# Minibinder substitutions against dihydroneopterin aldolase

The target is dihydroneopterin aldolase from Leptospirillum.

Target sequence: MKVENARILIRDLQFSATVGVLAHERREKQKLSCSVEIEFQFSGGNDPSRTDKIHDTVDYSDIIEDILQAGLGESPFLLERLTRLIAEKIARRHSGIRSISVFLKKIPPPVNGVFADTIGVSFTYTPESHQ

Starting binder: SANDALAQKSLKILQAYRKLVYKLSIVERRIEKNGGKATKKDAKKKKELEKKARKAKKKLEAQVKKNDKRFPGGNEPDFLRIIKALMLKALQMF

All structures and binding effects described here are predicted by computation; none is measured in a laboratory.

## 1. K89R

Q: The starting binder is the first template, meaning the best design so far. What does K89R do to it?

A: Predicted binding is essentially unchanged, so the template stays. In helix 3, the binder's Lys89 hydrogen-bonds to target Ser61. Arginine keeps that bond, reaches target Tyr60 and forms a salt bridge with Asp59, but binder Ala7 loses contact with target Leu72.

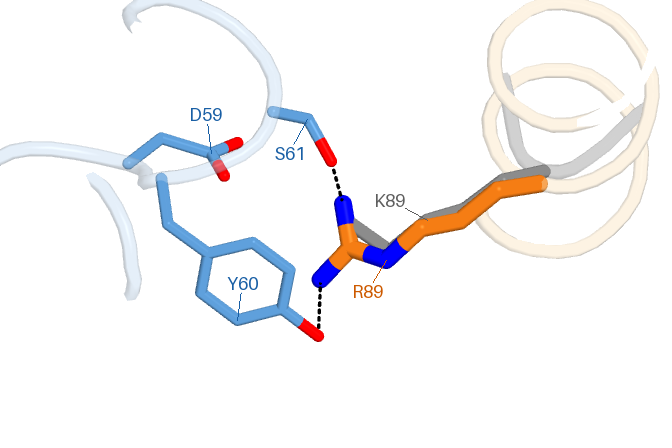
K89R, with the old side chain in gray, the new one in orange and target Asp59, Tyr60 and Ser61 in blue. The close-ups each come from a single predicted structure, whose polar contacts are dashed; the description keeps to bonds found in a majority of the models.

## 2. L11H

Q: How does L11H, in helix 1, fare?

A: Predicted binding is weaker. Leucine rests against target Leu68 and Gln69. Histidine gives up Leu68 and hydrogen-bonds to target Glu65, while binder Ala7 and Gln8 lose their hold on target Leu72. The polar bond probably cannot repay the lost hydrophobic packing.

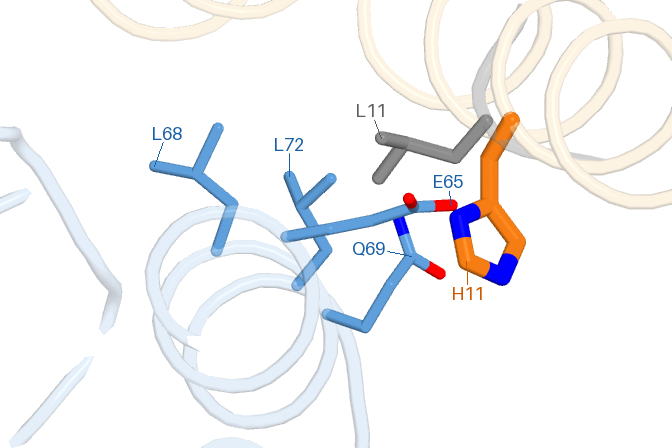
L11H beside target Glu65, Leu68, Gln69 and Leu72.

## 3. I26S, D78M, L86M

Q: What happens when I26S, D78M and L86M are combined?

A: The mutant is strongly disfavored by the calculation and cannot be placed reliably on the target. In the template, Ile26 touches target His55, Asp78 bonds to target Ser16 and Lys31, and Leu86 lies against target Ser61, Ile64 and Glu65. Disturbing any of these could be responsible.

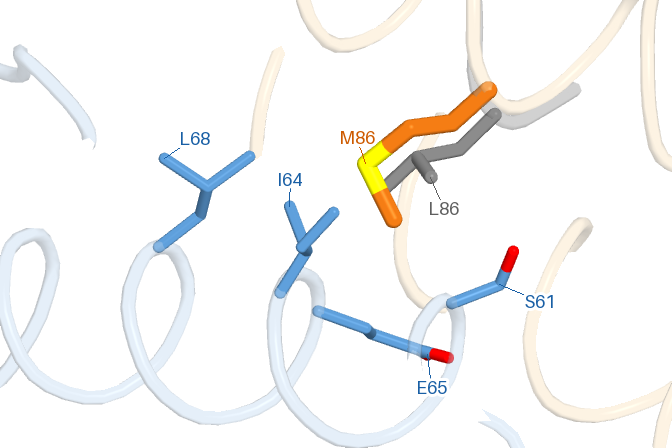
L86M with target Ser61, Ile64, Glu65 and Leu68.

## 4. R18A

Q: What is the effect of R18A in helix 1?

A: Predicted binding is greatly reduced, and the modelled complex becomes uncertain. The binder's Arg18 forms salt bridges with target Asp59, Asp62 and Glu65. Alanine has neither charge nor reach, and presumably leaves this acidic patch without a partner.

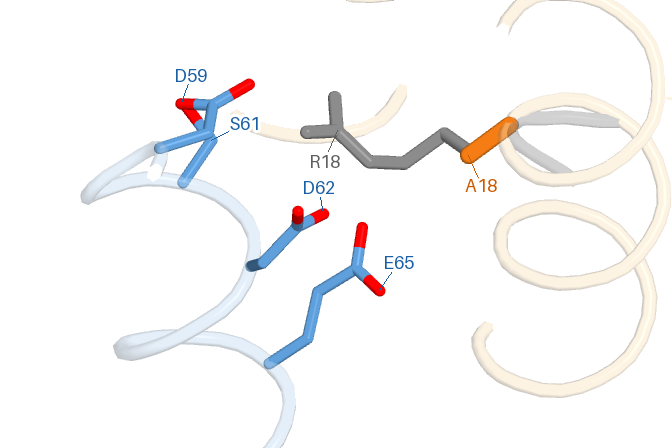
R18A laid onto the template's pose, near target Asp59, Ser61, Asp62 and Glu65.

## 5. Q8D, D78L, F79Y

Q: How does a mutant carrying Q8D, D78L and F79Y compare?

A: It is predicted to bind more weakly, in a shifted position. Binder Asp8 trades a hydrogen bond to the backbone of target Leu72 for a salt bridge with target Lys29. Leucine at 78 loses the polar links to target Ser16 and Lys31, and tyrosine at 79 moves from target Lys29 and Leu72 to Phe15. The individual effects cannot be separated.

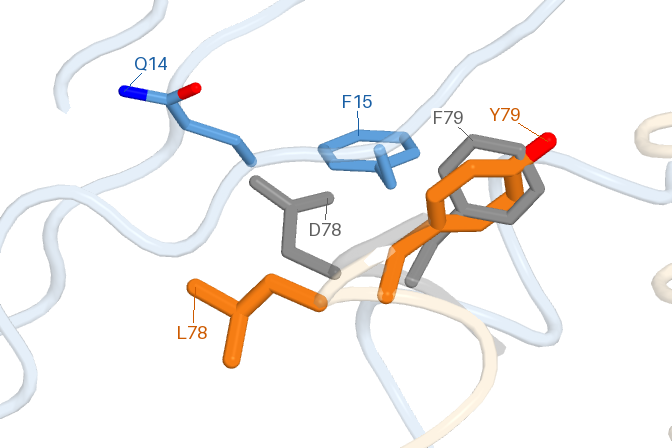
F79Y and D78L near target Gln14 and Phe15, with the old binder laid onto the new pose.

## 6. R18Y

Q: What does R18Y do?

A: It is predicted to be very damaging, and no dependable binding geometry emerges. Tyrosine is large but neutral, so bulk alone apparently cannot replace arginine's salt bridges to the acidic patch.

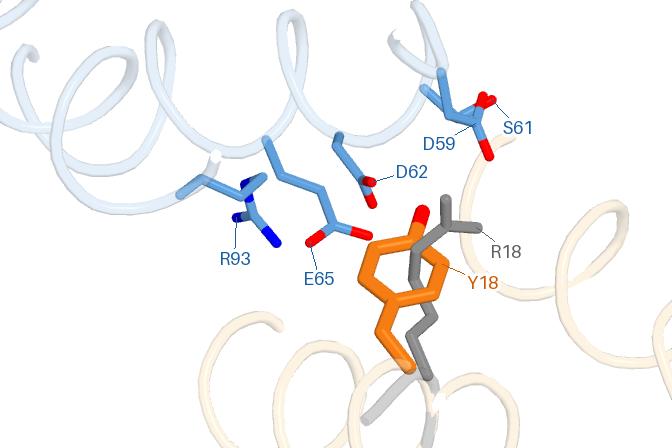
R18Y laid onto the template's pose, near target Asp59, Asp62, Glu65 and Arg93.

## 7. R18N, Y22N, I82Y

Q: What follows from R18N, Y22N and I82Y together?

A: Predicted binding is reduced. Binder Asn18 only grazes target Glu65, and Asn22 loses tyrosine's contact with target His55. Tyrosine at 82 keeps isoleucine's contact with target Leu68, adds Leu13 and hydrogen-bonds to the Gln14 backbone. The lost salt bridges plausibly outweigh these additions.

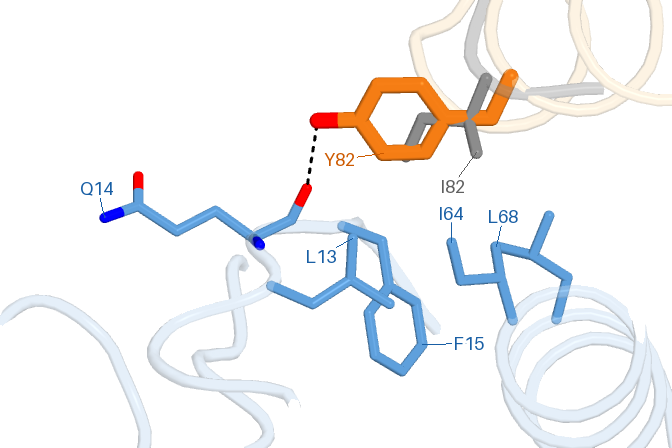
I82Y among target Leu13, Gln14, Phe15, Ile64 and Leu68.

## 8. Y22T

Q: How does the binder respond to Y22T in helix 1?

A: The substitution is predicted to be tolerated, with no clear gain, so it is not kept. Threonine loses the ring's packing against target His55, which suggests that this contact contributes little.

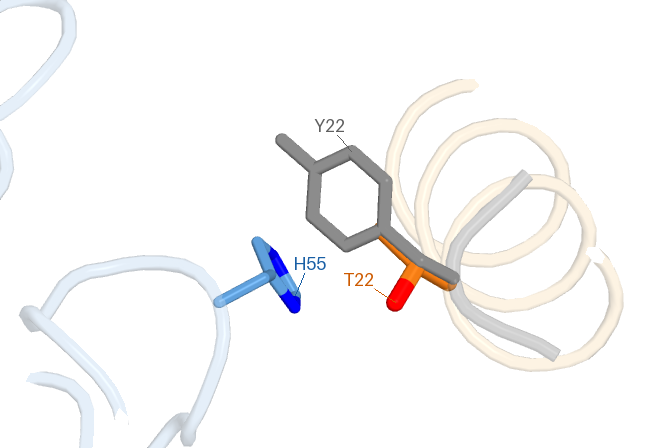
Y22T beside target His55.

## 9. L86T

Q: What comes of L86T in helix 3?

A: Predicted binding is much weaker, with no trustworthy placement of the binder. Leucine fits against target Ser61, Ile64 and Glu65, a helical surface that the shorter, more polar threonine may cover poorly.

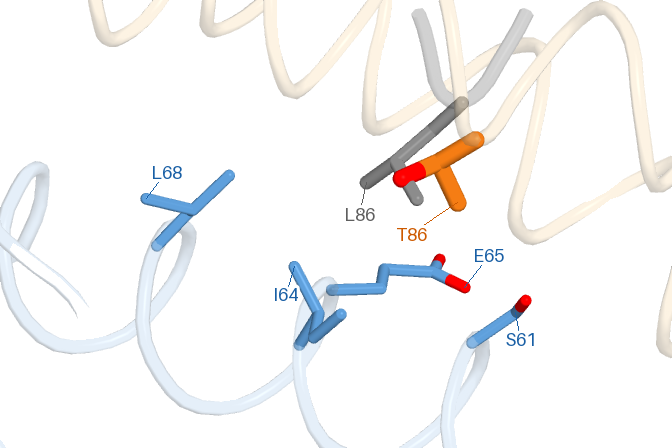
L86T facing target Ser61, Ile64, Glu65 and Leu68.

## 10. L86S

Q: And L86S at the same position?

A: It is disfavored by the calculation. Serine gives up leucine's packing and merely brushes target Glu65, again suggesting a need for hydrophobic reach. The contacts do not explain why it costs less than threonine.

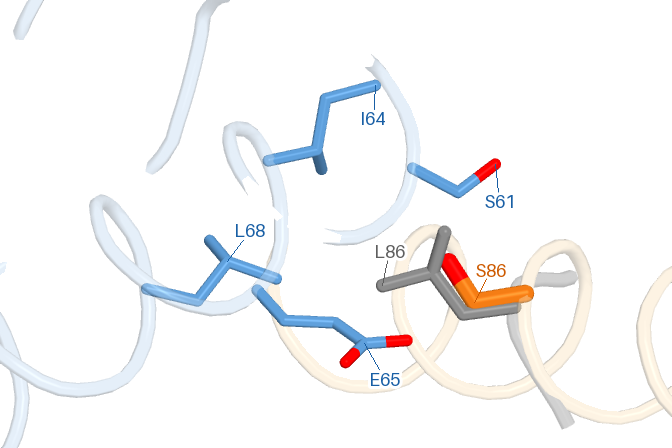
L86S facing target Ser61, Ile64, Glu65 and Leu68.

## 11. R18T

Q: Where does R18T stand against the template?

A: The mutant is predicted to bind more weakly. Threonine hardly reaches target Glu65, and the salt bridges vanish. Lost charge fits every substitution here so far, though it does not explain why alanine and tyrosine cost more.

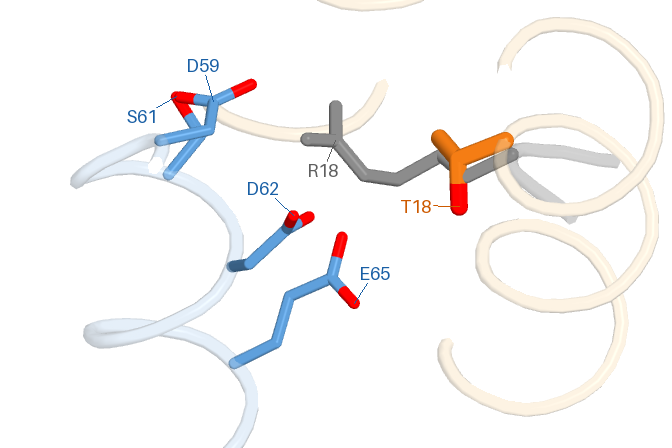
R18T near target Asp59, Ser61, Asp62 and Glu65.

## 12. F79Q

Q: What does F79Q do in helix 3?

A: It is predicted to be damaging. Phenylalanine lies against target Lys29 and Leu72, which glutamine only skims. Binder Asp78 also loses part of its grip on target Ser16, so a nonpolar residue at 79 may help seat its neighbor.

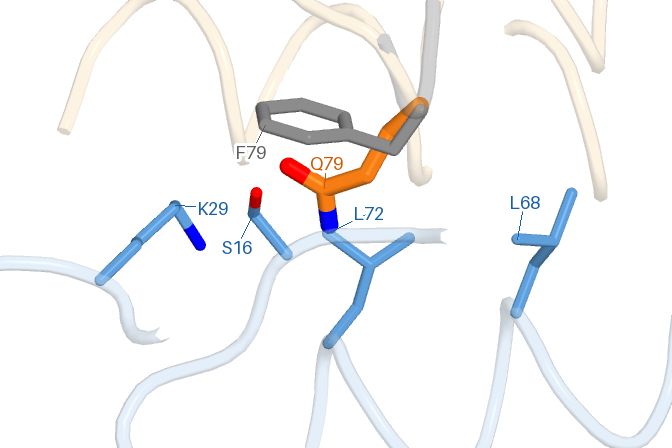
F79Q with target Ser16, Lys29, Leu68 and Leu72.

## 13. R18K

Q: How does R18K fare?

A: Predicted binding is much stronger, and this mutant becomes the template. Lysine gives up target Asp59 but keeps the salt bridges to Asp62 and Glu65, packs against Glu65 and hydrogen-bonds to Ser61. Binder Gln15 gains a bond to target Glu65, while binder Lys89 loses its bond to Ser61. The more compact positive group seems to fit this patch better.

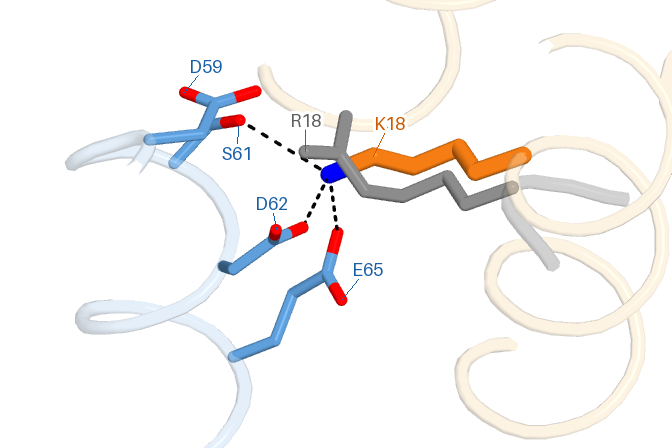
R18K near target Asp59, Ser61, Asp62 and Glu65.

## 14. L14Q, R29V, E32D

Q: With Lys18 in the binder, what do L14Q, R29V and E32D do along helix 1?

A: Predicted binding is sharply reduced. Position 14 exchanges packing against target Glu65 for a hydrogen bond. Valine at 29 touches target His55 but loses the salt bridge to Asp56, and the shorter acid at 32 no longer holds target Lys53. Losing both ion pairs may be the cause, but neither is tested alone.

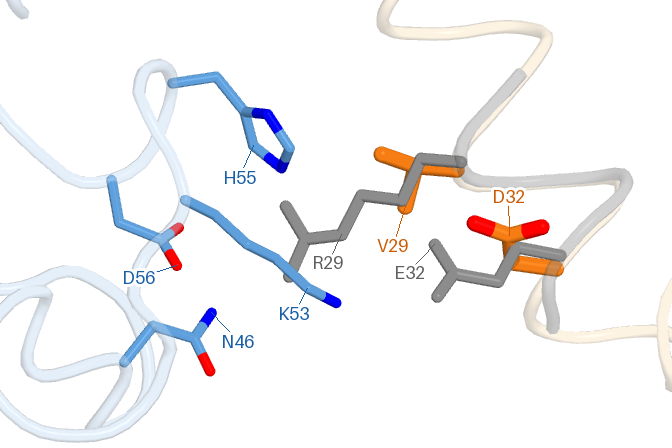
R29V and E32D with target Asn46, Lys53, His55 and Asp56.

## 15. D4L, F79I, L86V

Q: What is the result of D4L, F79I and L86V?

A: The mutant is predicted to bind far more weakly, and its position on the target is unresolved. D4L removes the charge that pairs with target Lys29. The other substitutions shrink side chains that meet target Leu72 and Ile64, respectively, and may add to the loss.

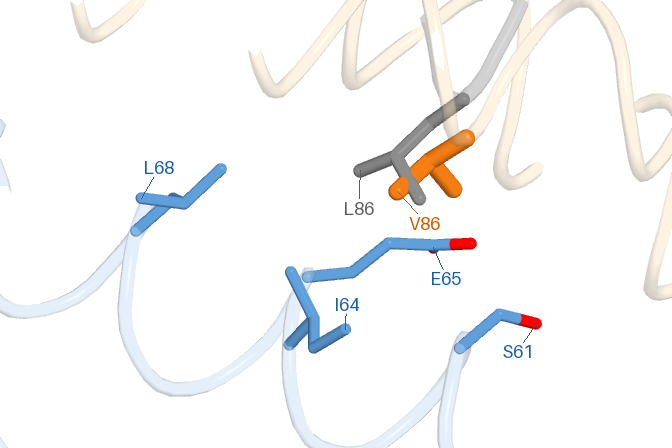
L86V beside target Ser61, Ile64, Glu65 and Leu68.

## 16. L14V, E32G, I83R

Q: How do L14V, E32G and I83R perform together?

A: They are heavily disfavored by the calculation, which finds no convincing complex. Valine shortens a side chain that meets target Glu65, and glycine removes the partner of target Lys53. Arginine puts a long, charged group where isoleucine lightly touches the target's hydrophobic Leu68. Each could contribute.

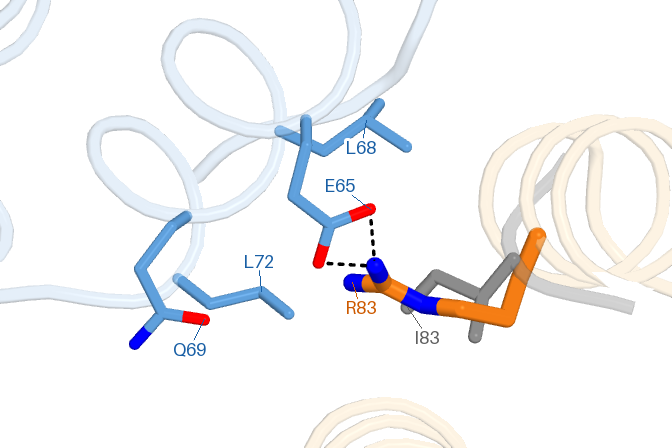
I83R near target Glu65, Leu68, Gln69 and Leu72.

## 17. L11F, K18L, K89R

Q: What about L11F, K18L and K89R?

A: The combination is predicted to be severely damaging, leaving no reliable model of the complex. Removing the charge of binder Lys18 from target Asp62 and Glu65 is a likely cause, given the earlier mutants. Phenylalanine at 11 might also crowd target Glu65 and Gln69.

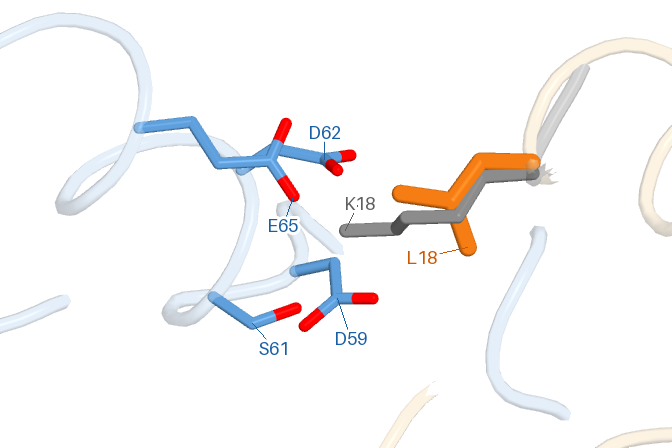
K18L laid onto the template's pose, near target Asp59, Ser61, Asp62 and Glu65.

## 18. R29D, F79V, K89R

Q: What happens with R29D, F79V and K89R?

A: Predicted binding is improved, and all three enter the template. Position 29 switches its salt bridge from target Asp56 to Lys53 and touches His55. Valine at 79 keeps target Leu72 and trades Lys29 for Phe15. Arginine at 89 turns a glancing contact into bonds with target Asp59 and Ser61. Binder Tyr22 also moves from target His55 to Ile54 and Asp59. No single substitution can take the credit.

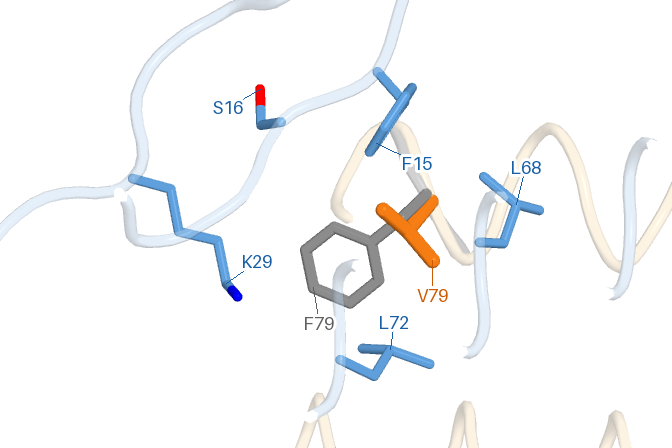
F79V among target Phe15, Ser16, Lys29, Leu68 and Leu72.

## 19. E28R

Q: What is the effect of E28R in helix 1?

A: Predicted binding is about the same, and the template stays. Neither side chain makes lasting contact with the target, which probably explains why reversing the charge matters little.

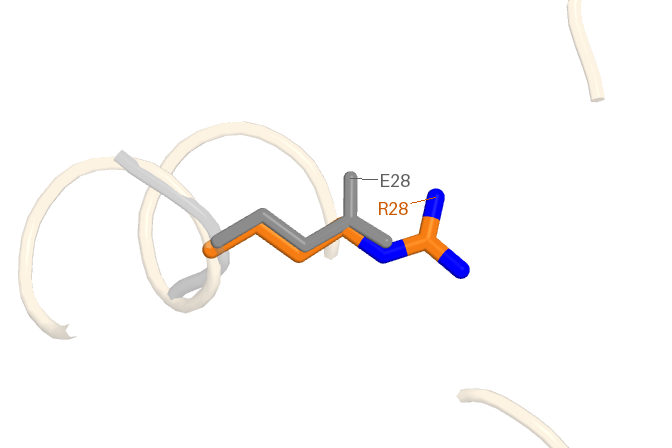
E28R, with no target residue close enough to be drawn.

## The best design and what the target wants

The best design carries R18K, R29D, F79V and K89R, and is predicted to bind far more tightly than the starting binder, with a confidently modelled interface.

Final sequence: SANDALAQKSLKILQAYKKLVYKLSIVEDRIEKNGGKATKKDAKKKKELEKKARKAKKKLEAQVKKNDKRFPGGNEPDVLRIIKALMLRALQMF

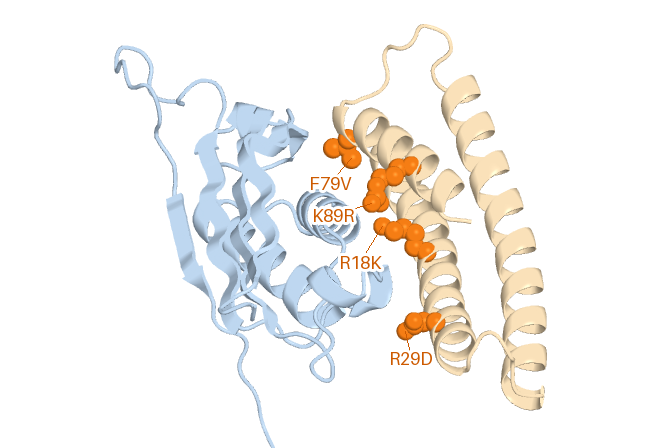
The final complex, with the target in pale blue, the binder in pale orange and side chains that differ from the start as orange spheres.

Most clearly, the predictions favor a positive charge at binder position 18, lysine ahead of arginine, facing target Asp62 and Glu65. They also favor nonpolar side chains along the adjoining target helix: leucine at 11 against Glu65 and Gln69, leucine at 86 against Ser61 and Ile64, and phenylalanine or valine at 79 against Leu72.

Polar contacts border this core in the favored design. Binder Asp29 and Glu32 pair with target Lys53, binder Arg89 with target Asp59, binder Asp4 with target Lys29, and binder Asp78 with target Ser16. Support for these, and for valine at 79, comes only from combined substitutions, while positions 22 and 28 each tolerate the single substitution tried. The predictions argue against neutral residues at 18, small polar ones at 86, and polar replacements at 11 or 79, even when a new hydrogen bond forms.